The target was a bacterial OB-fold domain-containing protein.

Target sequence: MIKIPALLGMTLVLLAGQAVAQYTGPSQNPAITDVARASKSADKSQVLLEGLLVSKVRDEHYIFQDYTGAIEVEIDHKRFPTTPVSEKTRVRLQGEVDKDFGSNATIDVKQVTVLQ

Starting minibinder sequence: SLEEIEATIAEASKFAVELHDSIEERLKAAGVGPGTLEEIMEIVEEALMDALAELRKELEAELAKRKANQ

The two are predicted to dock like this:
């Protein structure tokens, strides 16, 4: 690769570098899609979960449940949907596993989508 | 107790996963094509999730009743 001439060369290097150096398939492949797997996954693992926020345990913290299990999730106020969400509202959570040494895994939620 | 609720949900989820996998295997053995299989399994997953959510709701109601009677 020649030294990046202008914006176009820089863009190609960034795209090629991301695709080649860390290509584990498009991100849709490595995403963990159920609670049971998320609970066993390494810190920072990417998740895409569909299920229910079945209870609020404290400010910004909820129990998320699908058919494979239940896990605590943290959803900042700014990320929480503005439409009403109840224990029956299906949601999709995108985020990452947060696992401190010796503690149970939780999910740091980056995006919530209401399904229905 | 809350710990008993979570333990019950965990056990029920384990059986739900086993049932889900058994249904999928049976449908494959019956010759169901991959597109139709995916559609059916989405319905199965949703039904299982709804059943587990209802179970949790019933357990929470029972816990609340027990606390009110203490």
């Amino acid at each position: 690769m020649i030294k990046i001439p202008a914006l176009l060369g820089m863009t190609l290097v960034l795209l090629a570098g991301q695709a080649v150096a860390q290509y584990t398939g498009p991100s849709q492949n490595p995403a963990i899609t159920d609670v049971a797997r998320a609970s066993k996954s390494a810190d920072k693992s990417q998740v895409l979960l569909e299920g229910l926020l079945v209870s609020k345990v404290r400010d910004e913290h909820y129990i998320f449940q699908d058919y494979t299990g239940a896990i605590e999730v943290e959803i900042d106020h700014k990320r929480f949907p503005t439409t009403p969400v109840s224990e029956k509202t299906r949601v999709r959570l995108q985020g990452e596993v947060d696992k401190d040494f010796g503690s149970n895994a939780t999910i740091d939620v980056k995006q919530v989508t209401v399904l229905q | 107790s809350l710990e008993e609720i979570e333990a019950t949900i965990a056990e029920a989820s384990k059986f739900a996963v086993e049932l889900h996998d058994s249904i999928e295997e049976r449908l494959k053995a019956a010759g169901v094509g991959p597109g139709t299989l995916e559609e059916i399994m989405e319905i199965v997953e949703e039904a299982l999730m709804d059943a587990l959510a209802e179970l949790r709701k019933e357990l929470e109601a029972e816990l609340a009743k027990r606390k009110a009677n203490q």

All structures and binding effects described here were predicted by computation, not measured.

## Variant 1: Met49Lys, Leu52Thr

When Met49Lys and Leu52Thr were applied to the starting binder, contact with the target was predicted to weaken sharply. On binder helix 2, Met49 had rested against target Gly51, Leu52, Asp66 and Arg90, and the binder's own Leu52 against target Tyr67. The variant could not be placed reliably, perhaps because lysine brought a positive charge to a partly nonpolar patch beside an arginine.

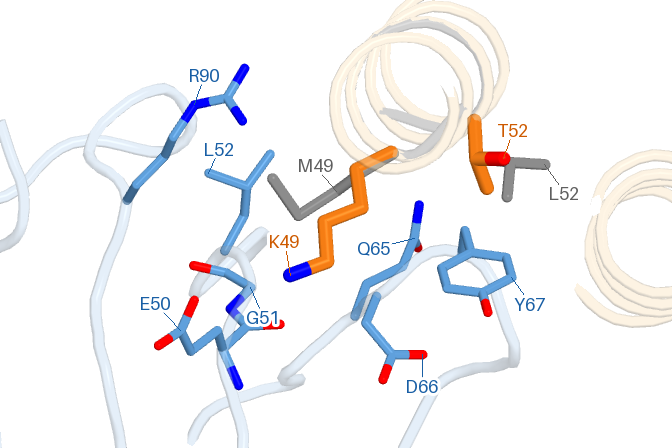
Met49Lys and Leu52Thr on the earlier pose, with old side chains gray, new ones orange, and target residues including Leu52, Tyr67 and Arg90 blue. Throughout, dashed lines are the polar contacts of just the one model drawn; the text follows the consensus of the predictions, so the two can differ.

## Variant 2: Ala16Trp, Leu48Asp

With Ala16Trp and Leu48Asp engineered in, the target was expected to find the binder a far looser partner. Binder Ala16, on helix 1, had grazed target Tyr67, while Leu48 on helix 2 lay against it. No dependable complex emerged. Either crowding by tryptophan or a charge beside the aromatic ring could have been responsible.

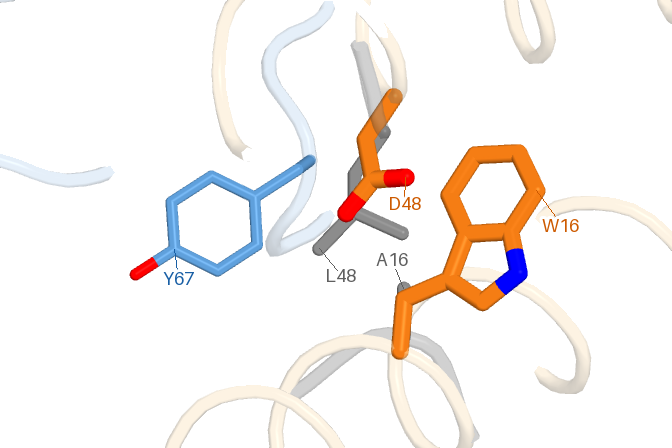
Ala16Trp and Leu48Asp on the earlier pose, beside target Tyr67.

## Variant 3: Val17Thr, Glu46Ile

With Val17Thr and Glu46Ile introduced, predicted affinity rose. Binder Val17 had packed against target Tyr67 and Thr68, which threonine only brushed. Ile46 gave up glutamate's salt bridge to target Arg90 but stayed against that residue, and binder Met49 lost contact with target Asp66. These losses did not explain the gain, though isoleucine may have suited arginine's hydrocarbon stem. Both swaps entered the running best.

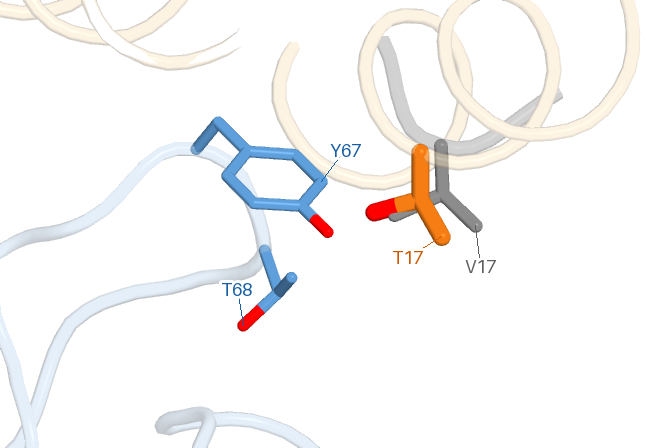
Val17Thr beside target Tyr67 and Thr68.

## Variant 4: Ile46Glu, Ala47Ser

Carrying Ile46Glu and Ala47Ser, the binder was greatly impaired in predicted binding relative to the running best. Binder Ile46 had leaned on target Arg90, whereas Ala47 had no lasting contact. The variant's placement was uncertain. Losing isoleucine may have mattered, as may serine's lower tendency to form a helix.

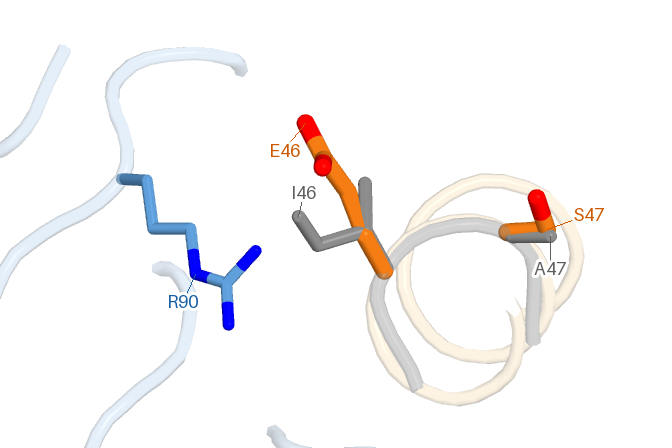
Ile46Glu and Ala47Ser with target Arg90.

## Variant 5: Leu52Thr, Lys57His

When Leu52Thr and Lys57His were applied, modelled binding strengthened. Binder position 52 kept its backbone hydrogen bond to target Gln65 and traded packing against target Tyr67 for further hydrogen bonding to Gln65. His57 made no steady contact, but removed a positive charge near target Lys88. The pose shifted, and either the added bond or the reduced repulsion could have helped. Both swaps were kept, which made Met49Lys the likelier problem in variant 1.

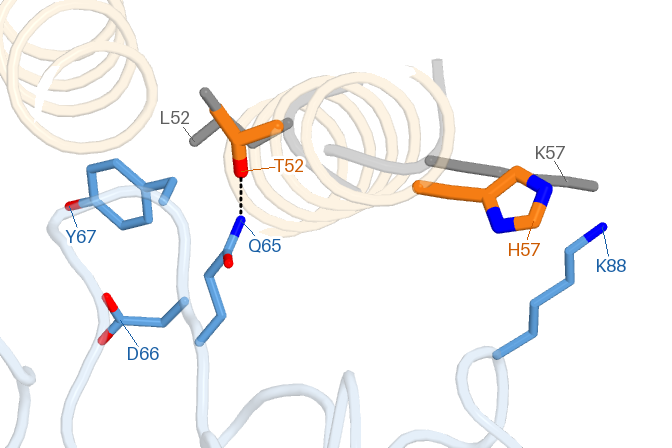
Leu52Thr and Lys57His with target Gln65, Tyr67 and Lys88.

## Variant 6: Glu45Tyr, Met49Glu

Engineering in Glu45Tyr and Met49Glu made the binder a much looser predicted partner. Binder Glu45 had lain against target Tyr67, and Met49 across the patch around target Leu52. No credible pose remained. Both charges had now fared badly at binder position 49, suggesting a need for a nonpolar side chain, although neither was tried alone.

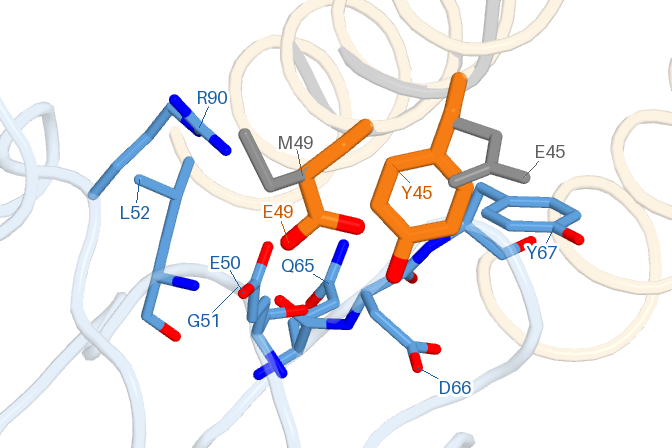
Glu45Tyr and Met49Glu on the earlier pose, with target Leu52, Asp66, Tyr67 and Arg90.

## Variant 7: Ile46Asp, Arg56Ser

With Ile46Asp and Arg56Ser introduced, computed affinity fell steeply. Binder Asp46 gained a salt bridge to target Arg90, and Ala16 settled against target Tyr67. Ser56 still hydrogen-bonded to target Gln65 but lost arginine's packing against target Val54, while binder Thr52 kept only its backbone bond to Gln65. The new contacts apparently could not offset the losses.

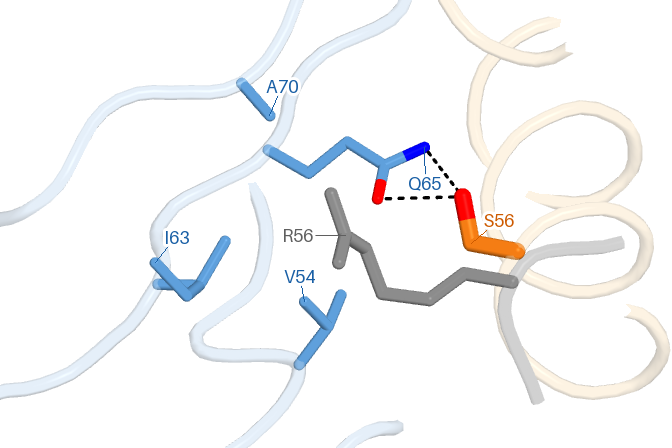
Arg56Ser with target Val54 and Gln65.

## Variant 8: Ile46Ser, Arg56Lys

Carrying Ile46Ser and Arg56Lys, the binder was predicted to bind far less well than the running best. It found no reliable position on the target. Serine probably offered target Arg90 less surface than isoleucine had, and lysine, despite keeping the charge, may not have reproduced arginine's fit to target Val54 and Gln65.

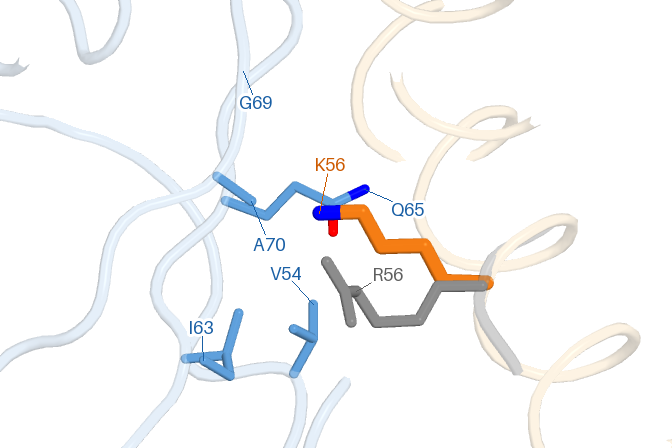
Arg56Lys on the earlier pose, with target Val54 and Gln65.

## Variant 9: Gly35Glu, Leu63Glu

When Gly35Glu and Leu63Glu were applied, the hold on the target was predicted to strengthen. Neither helix 2 position touched the target consistently before or after, so contacts offered no explanation. Replacing glycine may have steadied the helix, and glutamate may have suited solvent better than leucine. Both swaps were carried forward.

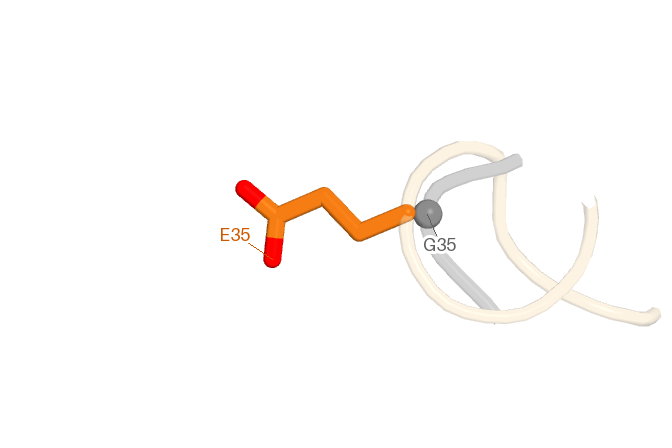
Gly35Glu, with no target residue near enough to draw.

## Variant 10: Ile9Tyr, Glu45Phe

With Ile9Tyr and Glu45Phe built in, the target was expected to find the binder a much looser partner. Binder Ile9 had skimmed target Gln65 and Ala70, and Glu45 had flanked target Tyr67. The new complex was poorly defined. As in variant 6, an aromatic ring at position 45 may have been too bulky, but the accompanying swap could also have been responsible.

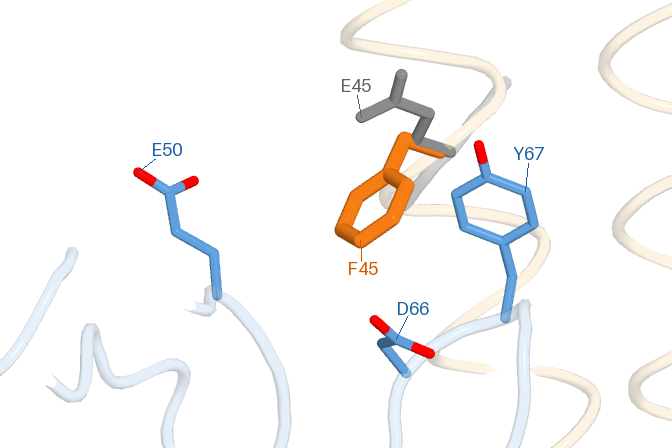
Glu45Phe on the earlier pose, with target Glu50, Asp66 and Tyr67.

## Variant 11: Thr17His, Glu60Lys

With Thr17His and Glu60Lys introduced, predicted affinity dropped a long way. Binder Thr17 had only lightly met target Tyr67 and Thr68, as Glu60 had met target Ser55. No trustworthy pose resulted, and such faint contacts left the cause unclear.

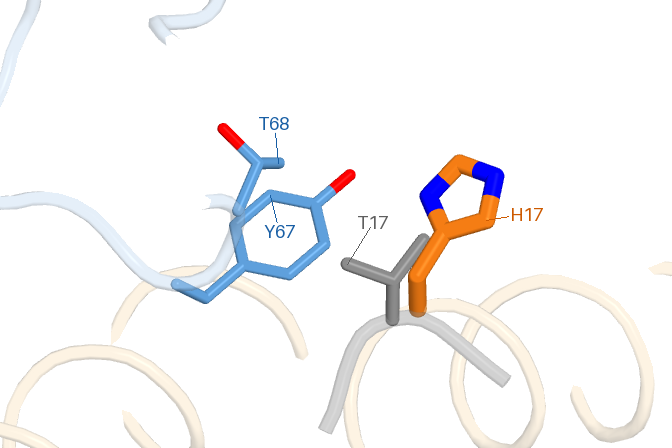
Thr17His beside target Tyr67 and Thr68.

## Variant 12: Ser13His, Ile46Lys

Carrying Ser13His and Ile46Lys, the binder was severely impaired in modelled binding against the running best. Binder Ser13 had sat against target Thr68, and Ile46 against target Arg90. No convincing arrangement was found, possibly because histidine needed more room or because lysine repelled the arginine.

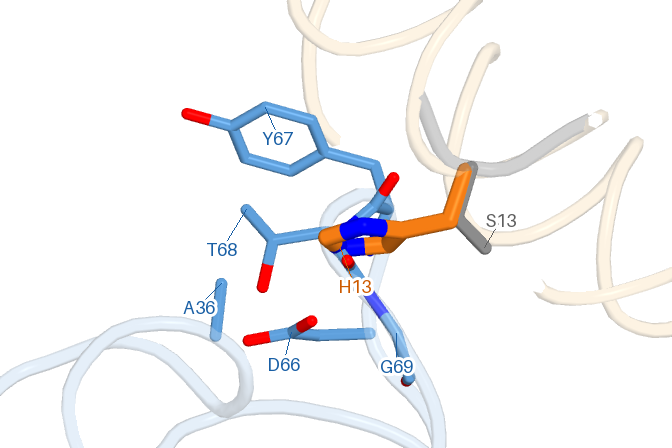
Ser13His on the earlier pose, with target Tyr67, Thr68 and Gly69.

## Variant 13: His20Tyr, Leu48Met

When His20Tyr and Leu48Met were applied, predicted binding weakened greatly. Both new side chains still lay against target Tyr67, but the hydrogen bond that binder His20 had made to it was gone. That suggested packing alone was insufficient here, although methionine's flexibility may also have carried a cost.

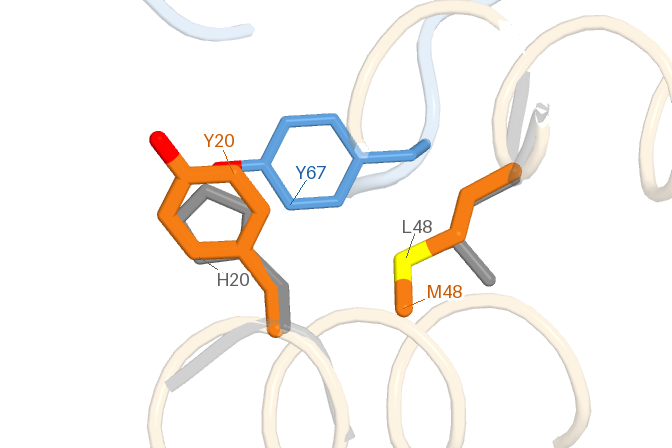
His20Tyr and Leu48Met around target Tyr67.

## Variant 14: Ile46Glu, Thr52Leu

Engineering in Ile46Glu and Thr52Leu, both starting residues, gave the target a looser predicted partner. Binder Glu46 regained its salt bridge to target Arg90. Binder Leu52 again met target Tyr67 but held target Gln65 only by the backbone bond. The result supported the Ile46 and Thr52 pair without separating their contributions.

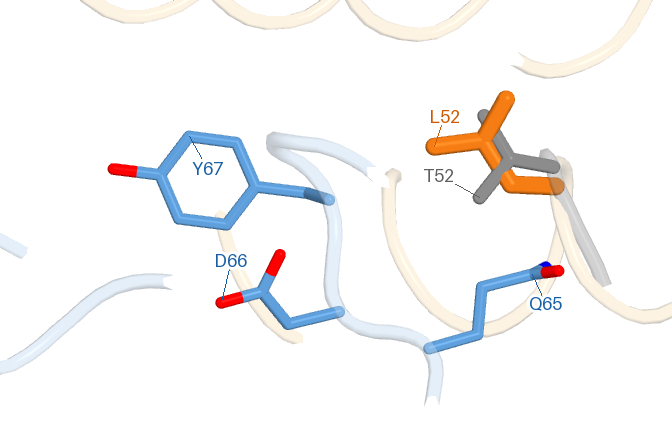
Thr52Leu with target Gln65, Asp66 and Tyr67, the old binder laid onto the new pose.

## Variant 15: Ser13Leu, Ile46Asp

With Ser13Leu and Ile46Asp introduced, modelled affinity fell heavily. The swaps replaced the binder's contacts for target Thr68 and Arg90, and no clear pose survived. Asp46 had still allowed one in variant 7, so bulk at position 13 may have added to the damage.

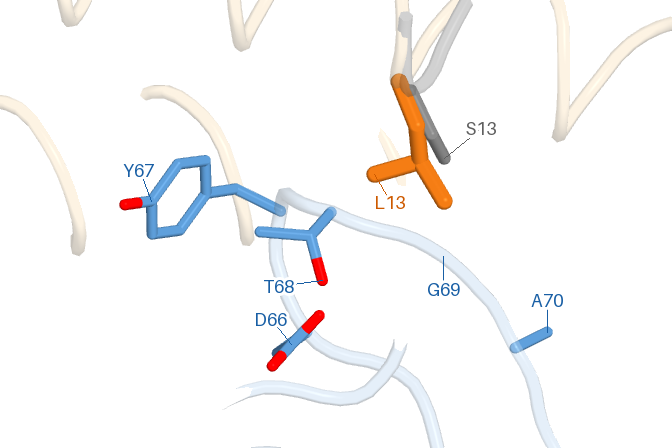
Ser13Leu on the earlier pose, with target Tyr67, Thr68 and Gly69.

## Variant 16: Ile46Trp, Arg56Leu

Carrying Ile46Trp and Arg56Leu, the binder fell far behind the running best in predicted binding. Trp46 spread over target Glu50, Gly51, Leu52, Arg90 and Leu115. Binder Met49 left target Gly51, Leu52 and Arg90 for Glu50 and Tyr67, and binder Asp50 formed a salt bridge with Arg90. Leu56 stayed against target Val54 but lost the hydrogen bond to target Gln65. Methionine's displacement or that missing bond may have outweighed the gains.

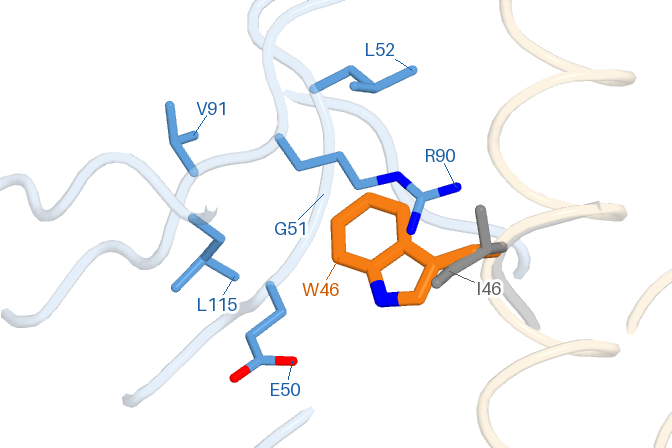
Ile46Trp with target Glu50, Gly51, Leu52, Arg90 and Leu115, the old binder laid onto the new pose.

## Variant 17: Leu48Tyr, Ala53Leu

When Leu48Tyr and Ala53Leu were applied, binding was computed to weaken severely. Unlike leucine, binder Tyr48 hardly reached target Tyr67. Ala53 had grazed target Leu52, Val54 and Gln65, whereas Leu53 pressed against target Leu52, Val54, Glu87 and Lys88. The binder shifted, its His57 meeting target Glu87 and its Thr52 losing all hydrogen bonding to target Gln65. The larger side chains may have pushed the helix out of register.

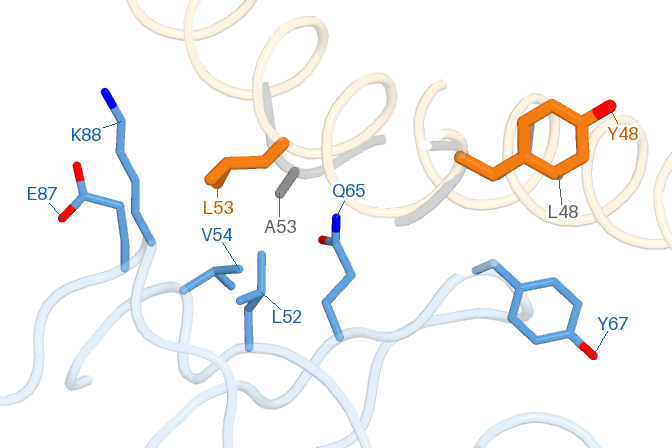
Leu48Tyr and Ala53Leu with target Leu52, Val54, Gln65, Tyr67, Glu87 and Lys88.

## The overall best

Variant 9 was the overall best, with far better predicted binding than the start and a confidently modelled interface. It carried Val17Thr, Gly35Glu, Glu46Ile, Leu52Thr, Lys57His and Leu63Glu.

Final sequence: SLEEIEATIAEASKFATELHDSIEERLKAAGVGPETLEEIMEIVEIALMDATAELRHELEAEEAKRKANQ

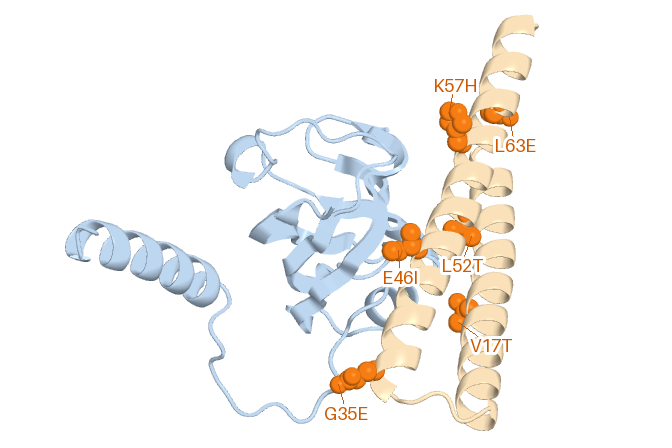
The final complex, with the target pale blue, the binder pale orange and side chains that differ from the start as orange spheres.

## What the predictions favored

Because swaps always came in pairs, preferences at single positions remained inferences. The predictions favored surrounding target Tyr67 with a hydrogen-bonding His20, an aliphatic Leu48 and a nonaromatic Glu45, with a small Ser13 against target Thr68. They favored medium-sized nonpolar side chains nearby: Met49 across target Gly51, Leu52, Asp66 and Arg90, and Ile46 against Arg90. Target Gln65 was best served by hydrogen bonds from binder Thr52 and Arg56, the latter also covering target Val54. Near target Lys88, the best design had a salt bridge from binder Glu54 and no lysine at position 57.

The binder changes to avoid were charge at positions 46, 48 and 49, extra bulk at 13, 45, 46, 48 and 53, and replacement of His20 or Arg56. Added salt bridges or broader packing did not improve predicted binding when hydrogen bonding to target Gln65 was lost along the way.